# A minibinder on the strand and helices of quinol monooxygenase

The starting design is a 64-residue minibinder that lays its single strand along a strand of its target, quinol monooxygenase from Enterobacterales, and rests its second helix against the neighbouring target helices. All structures and binding outcomes here are computed from modelled complexes, not measured.

Target sequence: MSEVKIVATLTPLPEHLDAVRHAAKAMVPLTHQEAGCLQYDLHESRAIADVRVLANEGKVSFVFIERWKSEDDLKKHVAMPYHDDFLAILDGKLESLNVQRLRAL

Starting design: SSEEAFEELKARLAAQVREARERASRSGGGPALNIHIPVRGMPLKDVVDFILEMLLEADRRARQ

Co-folded model of the target and the binder:
């Protein structure tokens, strides 16, 4: 079975930045306990762009870099009760969500 | 309504994902997808459930 490689990027509304950071950090140790989790690392980034094209300059995002043993293992992760709790905490606090599924070259 | 807007967004994204899968099939690999959703007025769980459906090939095969 092929691994599933995911990059999930959460961009909080500015007034909710700290709440989203805290909730995202708590996901890491819980997710590492899942047998299907090969990688689940949390990062922070800040958008920098030319001011002439800036729509989202300065916004902070939280980035999960994820590898799962299979599609079924990713489905199990999303179905975990603590994942539902995470989404409930974040509800109404995000400007956007970006999810990438990657293919190795 | 906001429910109608979300359903329209889902339909448009599903069409784009289908096109991306067709292009990836011609290049001999699985799809490389980059899905961006401005989350405004949408329940986050419903957004995540939709994204998961779009990312997973097994669900598409089961529907065929």
């Amino acid at each position: 079975m092929s691994e599933v490689k995911i990059v999930a990027t959460l961009t909080p509304l500015p007034e909710h930045l700290d709440a989203v950071r805290h909730a995202a950090k708590a996901m890491v140790p819980l997710t590492h306990q899942e047998a299907g989790c090969l990688q689940y690392d949390l990062h922070e980034s800040r958008a920098i762009a030319d001011v002439r094209v800036l729509a989202n300059e300065g916004k902070v995002s939280f980035v999960f870099i994820e590898r799962w043993k299979s599609e079924d293992d990713l489905k199990k992760h999303v179905a975990m009760p603590y994942h539902d709790d995470f989404l409930a905490i974040l509800d109404g606090k995000l400007e956007s969500l970006n999810v990438q599924r990657l293919r190795a070259l | 309504s906001s429910e109608e807007a979300f359903e329209e967004l889902k339909a448009r994204l599903a069409a784009q994902v289908r096109e991306a899968r067709e292009r990836a099939s011609r290049s001999g690999g699985g799809p490389a997808l980059n899905i961006h959703i401005p989350v405004r007025g949408m329940p986050l769980k419903d957004v995540v459930d939709f994204i998961l459906e779009m990312l997973l090939e097994a669900d598409r095969r089961a529907r065929q």

Binder residues L33, I35, I37 and V39 pair backbone to backbone with target R101, V99, L97 and E95. Along the second helix, binder L44, V48, I51, L52 and L56 supply nonpolar packing. Each step mutates the parent sequence, meaning the best design so far.

## The second helix and the strand beside it

The first step changes L to Y at position 56, where the leucine lies against target E71 and K75. With this mutation, the binder is predicted to bind less strongly, and the parent sequence stays. Tyrosine touches the same partners, so the contacts do not explain the loss; a rigid ring may fit less comfortably here.

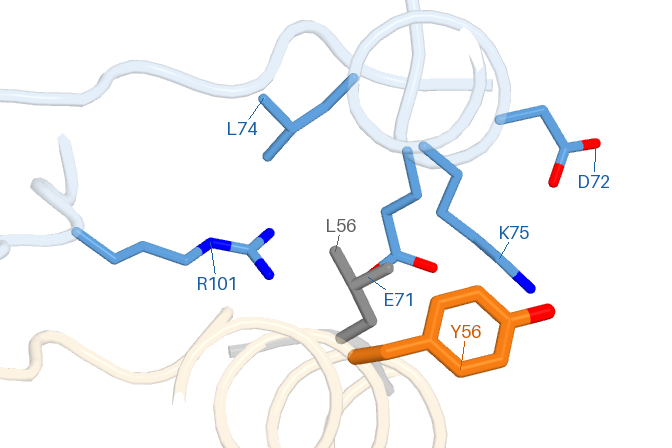
L to Y at position 56, with the old side chain gray, the new one orange, and target residues including E71 and K75 blue. Here and below, any dashes link polar atoms that lie close in one sampled model; the discussion ignores those that don't recur across predictions.

Next come K to L at position 45, V to R at position 47 and L to E at position 55, all in the second helix. The lysine forms a salt bridge with target D84, the valine grazes target L97, and the leucine's backbone hydrogen-bonds to target R101. The prediction is for greatly weakened binding, and the mutations are dropped. No reliable bound arrangement emerges. Removing a salt bridge and charging two nonpolar sites could both contribute.

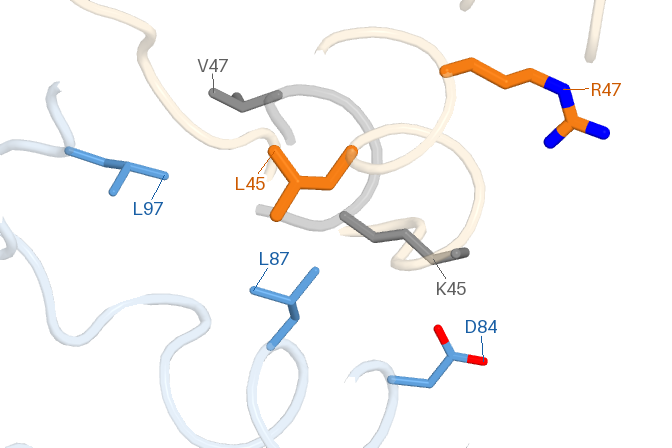
K to L at position 45 and V to R at position 47, with target D84, L87 and L97.

Another step combines A to K at position 32, I to E at position 51 and L to A at position 52. The loop alanine brushes target R101 and R103; on the helix, the isoleucine covers target L97 and V99, and the leucine meets target L74, K75 and V78. The set is computed to be highly unfavorable and is discarded. The binder cannot be placed with confidence, plausibly because a charge and a shortened side chain disrupt its hydrophobic face.

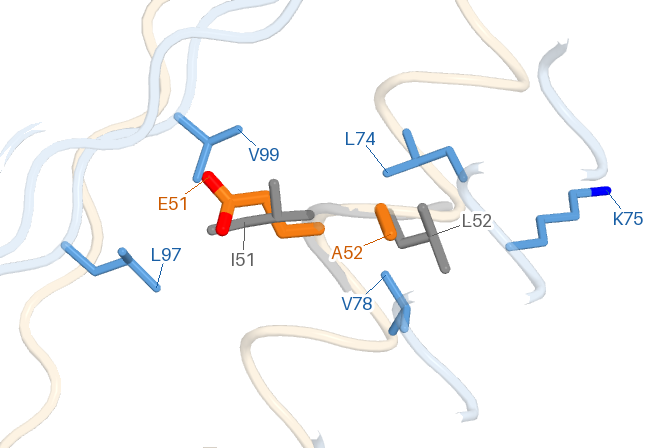
I to E at position 51 and L to A at position 52, with target L74, V78, L97 and V99.

Two of those sites change again in A to V at position 32 and L to F at position 52, joined by H to N at position 36, whose strand histidine hydrogen-bonds to target N98. This binder is expected to hold less tightly and is not kept. Valine packs against target R103, asparagine touches target N98 without the hydrogen bond, and phenylalanine loses target K75. Either loss might outweigh the added packing.

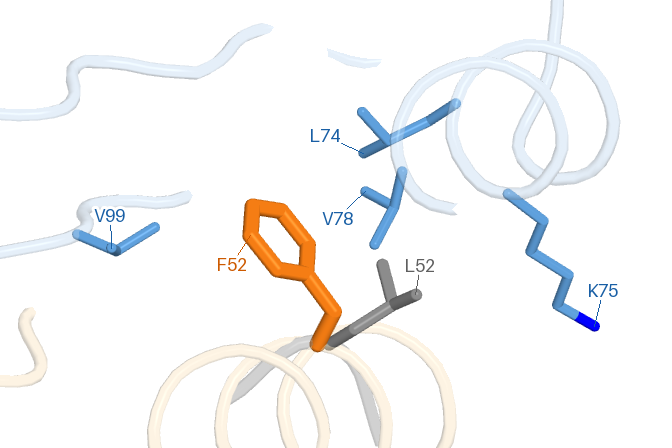
L to F at position 52, with target L74, K75 and V78.

The following step makes A to E at position 24, I to N at position 37 and V to L at position 48. The alanine, in the first helix, only just reaches target R103; the isoleucine pairs with target L97, and the valine rests on target L87. Predicted binding falls far below that of the parent sequence, which stands. Leucine still meets target L87, but binder positions 37 and 39 both lose their backbone pairing, suggesting that polar asparagine loosens this end of the strand.

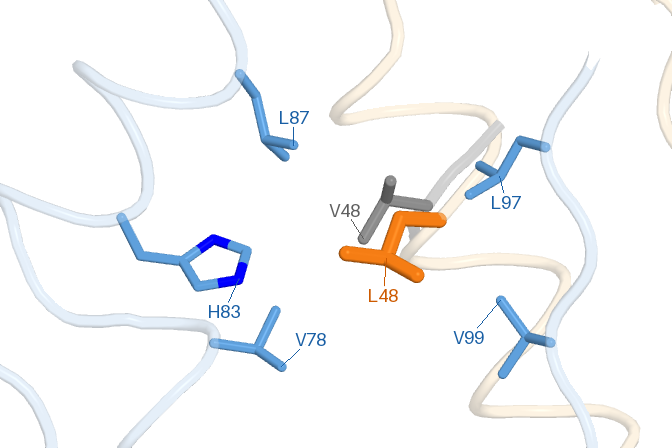
V to L at position 48, with target V78, H83 and L87.

## The loops and the helix face

In the loop before the strand, G to R at position 29 accompanies G to P at position 30. The first glycine skims target R103, and the second hydrogen-bonds to it through the backbone. The pair is predicted to be favorable and enters the parent sequence. Proline keeps the bond, while arginine packs against target R103 despite their like charges. Added contact or a stiffer loop may be responsible, but the two cannot be separated.

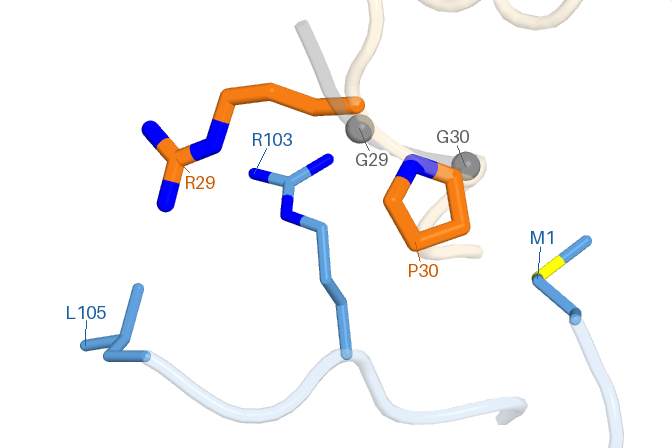
G to R at position 29 and G to P at position 30, with target R103 and L105.

On the helix, L to F at position 52 is now paired with L to M at position 56. Together these leucines cover target E71, L74, K75 and V78. The mutant is expected to bind about as strongly, so the parent sequence is retained. Phenylalanine gives up target K75 while methionine adds target L74, perhaps an even trade.

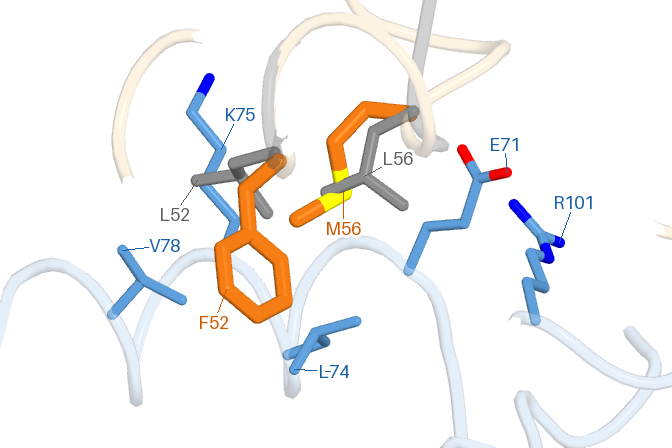
L to F at position 52 and L to M at position 56, with target E71, L74, K75 and V78.

The loops then receive P to N at position 31, A to Q at position 32 and M to R at position 42. The proline lightly touches target R101 and R103, the alanine now rests against target R103, and the methionine grazes target D91. Modelled binding is much weakened, and the set is rejected. Asparagine finds no stable partner, glutamine leaves target R103, and binder H36 loses its bond to target N98. The more polar loop may be less well organized.

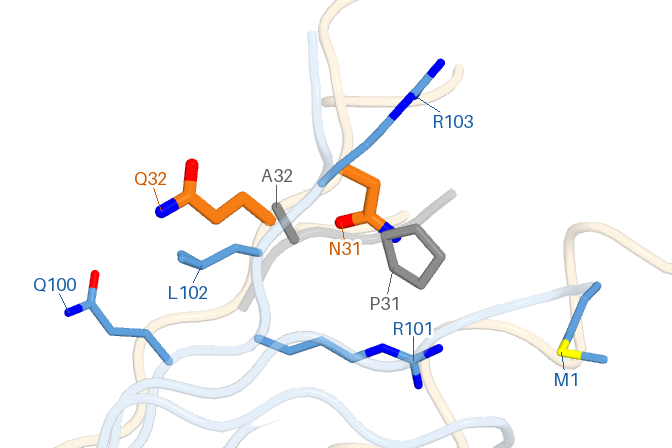
P to N at position 31 and A to Q at position 32, with target R101 and R103.

## Where strand and helix share the surface

The next mutations are L to E at position 33, I to V at position 37 and L to I at position 55. All three original residues make backbone hydrogen bonds, the leucines to target R101 and the isoleucine to target L97. The combination is predicted to be strongly unfavorable and is set aside. Strand pairing survives and glutamate gains a salt bridge to target R103, but hydrogen bonds to target N98 disappear. The new charge pair apparently cannot make up for those bonds or for the strand's lost nonpolar bulk.

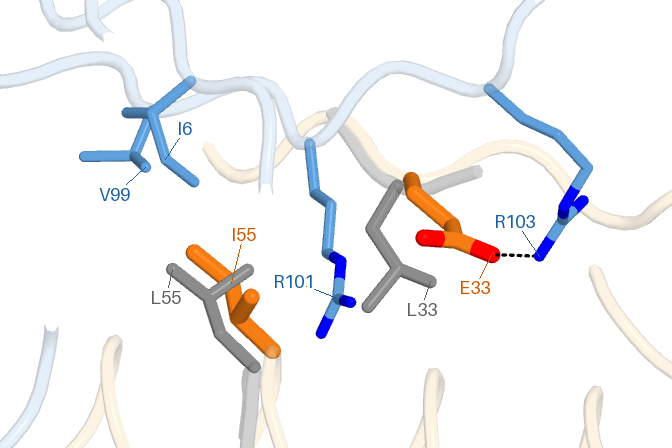
L to E at position 33 and L to I at position 55, with target V99, R101 and R103.

A further step brings I to V at position 35, L to F at position 44 and L to I at position 56. Position 35 bonds through its backbone to target N98 and V99; position 44 sits among target L87, L90, D91 and L94; position 56 meets target E71 and K75. So mutated, the binder is expected to bind more weakly, and the parent sequence remains. Phenylalanine adds target L97 and isoleucine adds target L74, while binder H36 loses its hydrogen bond. Touching more residues need not mean fitting better.

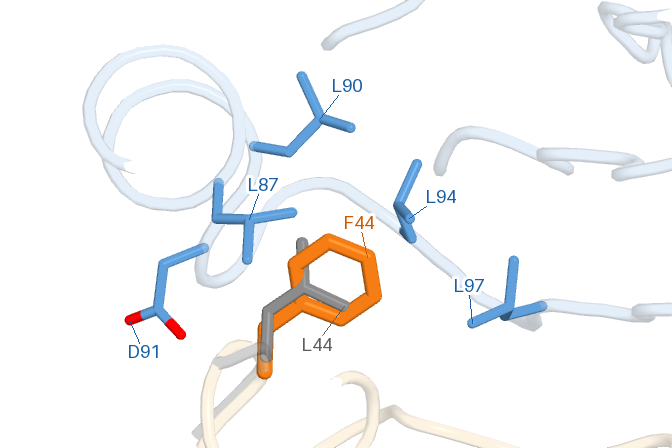
L to F at position 44, with target L87, L90, D91, L94 and L97.

Then come A to V at position 32, M to I at position 42 and L to I at position 55, at sites touching target R103, D91 and R101 respectively. The prediction is for improved binding, and all three are carried forward. Binder I55 exchanges the backbone bond for packing against target L74, binder P31 and L33 settle onto target R101, and binder V39 reaches target L94. The beta-branched side chains may seat the binder more snugly. V32 and I55 each appeared earlier in a losing set, so the credit belongs to the combination.

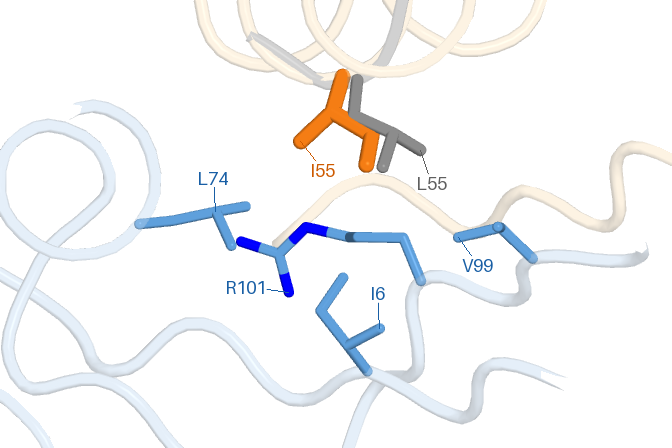
L to I at position 55, with target I6, L74, V99 and R101.

A lone mutation, I to L at position 35, alters the strand residue bonded to target N98 and V99. It is computed to be unfavorable, and isoleucine stays. The backbone bonds persist, leaving no explanation in the contacts; isoleucine's greater preference for strands is one possibility.

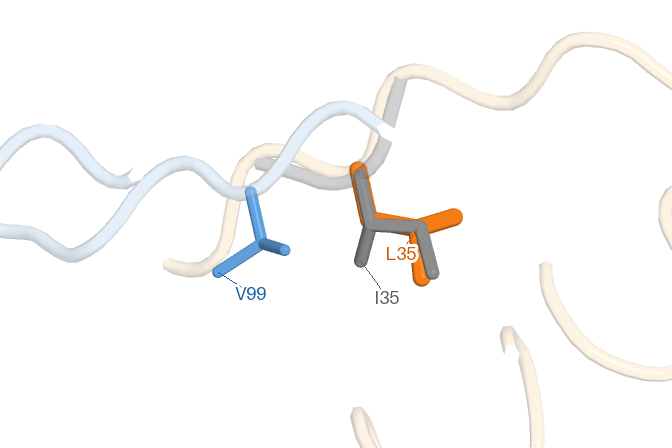
I to L at position 35, with target V99.

## Along the second helix toward target E71

V to L at position 47 is tried with I to V at position 55. The original valine skims target L97, and the isoleucine leans on target L74. This binder is predicted to bind far less strongly and is dropped. Position 47 remains peripheral, while position 55 loses target L74 and regains the backbone bond to target R101. Valine may be too short here, although the mutation at 47 could share the blame.

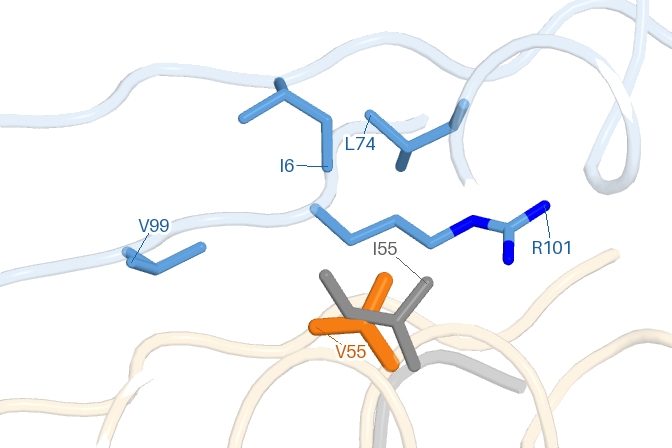
I to V at position 55, with target L74, V99 and R101.

D to A at position 59 replaces an aspartate that forms a salt bridge with target R101 and lies near the like charge of target E71. Computed binding improves, and alanine joins the parent sequence. It packs against target E71, and binder H36 recovers its bond to target N98. Relief of repulsion probably outweighs the lost salt bridge.

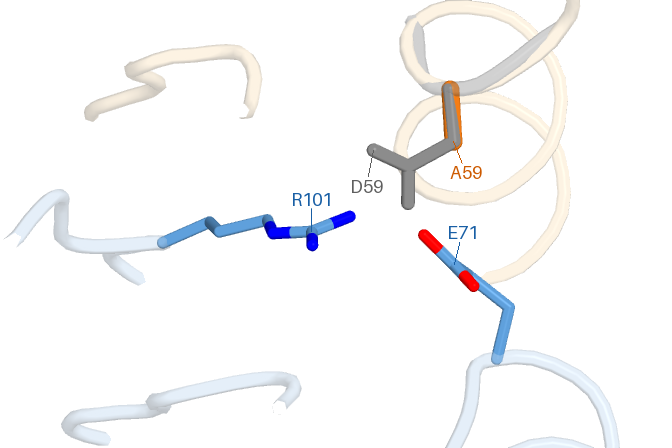
D to A at position 59, with target E71 and R101.

Aromatic rings enter through I to F at position 35, L to F at position 52 and L to F at position 56, replacing the strand partner of target V99 and the leucines around target K75. The set is predicted to be unfavorable and is not adopted. Strand pairing holds, but position 52 loses target K75, position 56 shifts from target E71 toward L74 and V78, and binder I55 loses target L74. The rings may crowd this surface.

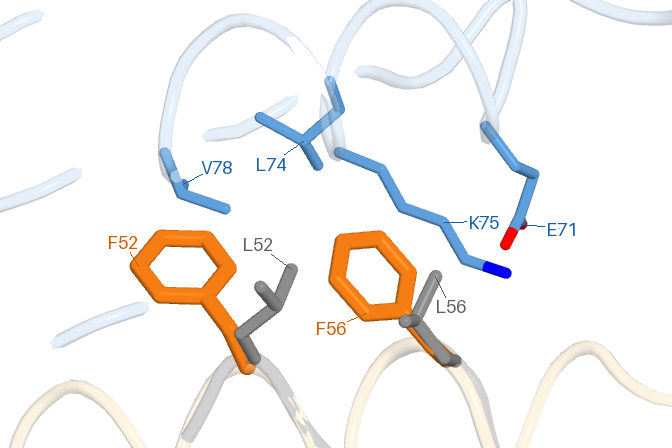
L to F at positions 52 and 56, with target E71, L74, K75 and V78.

I to V at position 37, opposite target L97, is combined with L to F at position 56, beside target E71 and K75. The mutant is expected to bind much more weakly, so the parent sequence stands. Phenylalanine gains target L74 as binder L52 loses it, and the salt bridge from binder K45 to target D84 breaks. A smaller strand residue and a larger helix residue may together shift the helix.

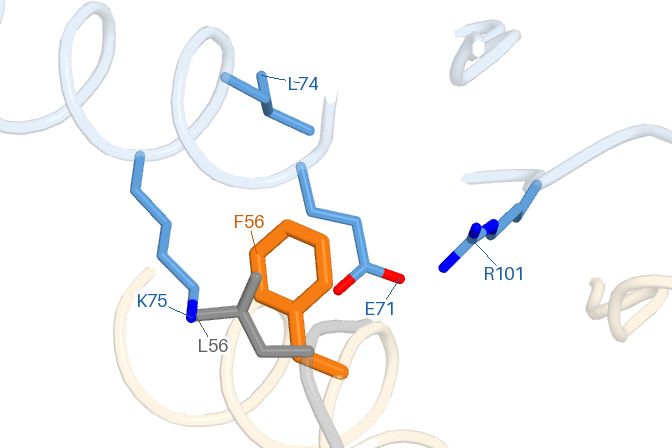
L to F at position 56, with target E71, L74 and K75.

## The interface as a whole

The best design overall carries R29, P30, V32, I42, I55 and A59. Its interface is modelled with confidence, and its predicted binding is far better than that of the starting design.

Final design: SSEEAFEELKARLAAQVREARERASRSGRPPVLNIHIPVRGIPLKDVVDFILEMILEAARRARQ

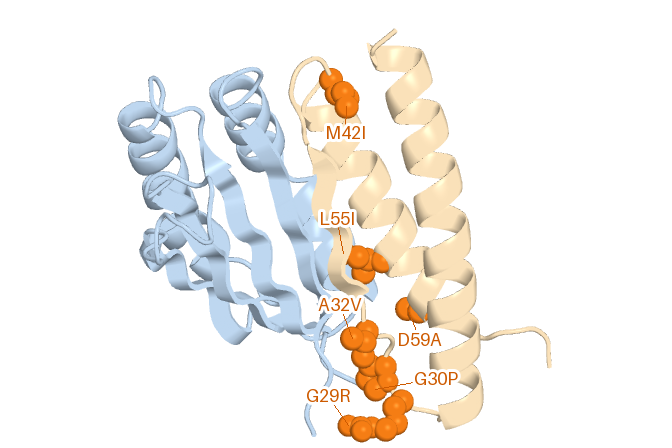
The final complex, with the target pale blue, the binder pale orange, and side chains that differ from the start as orange spheres.

The predictions favor a binder strand paired along target E95 to R101, with isoleucine at binder positions 35 and 37 and hydrogen-bonding side chains at 34 and 36 facing target N98. Every set replacing binder I37 fares far worse, though that mutation is never isolated. Before the strand, they favor a loop with R29, P30 and V32 against target R103.

On the binder's helix, they favor aliphatic side chains at 44, 48, 51, 52, 55 and 56, covering the patch around target L74, V78, L87, L97 and V99, with lysine at 45 for target D84 and a small neutral residue at 59 beside target E71. They disfavor an acid at 59, leucine at 35 and aromatic rings at 56, as well as combinations that put charges into the hydrophobic face or shorten its side chains.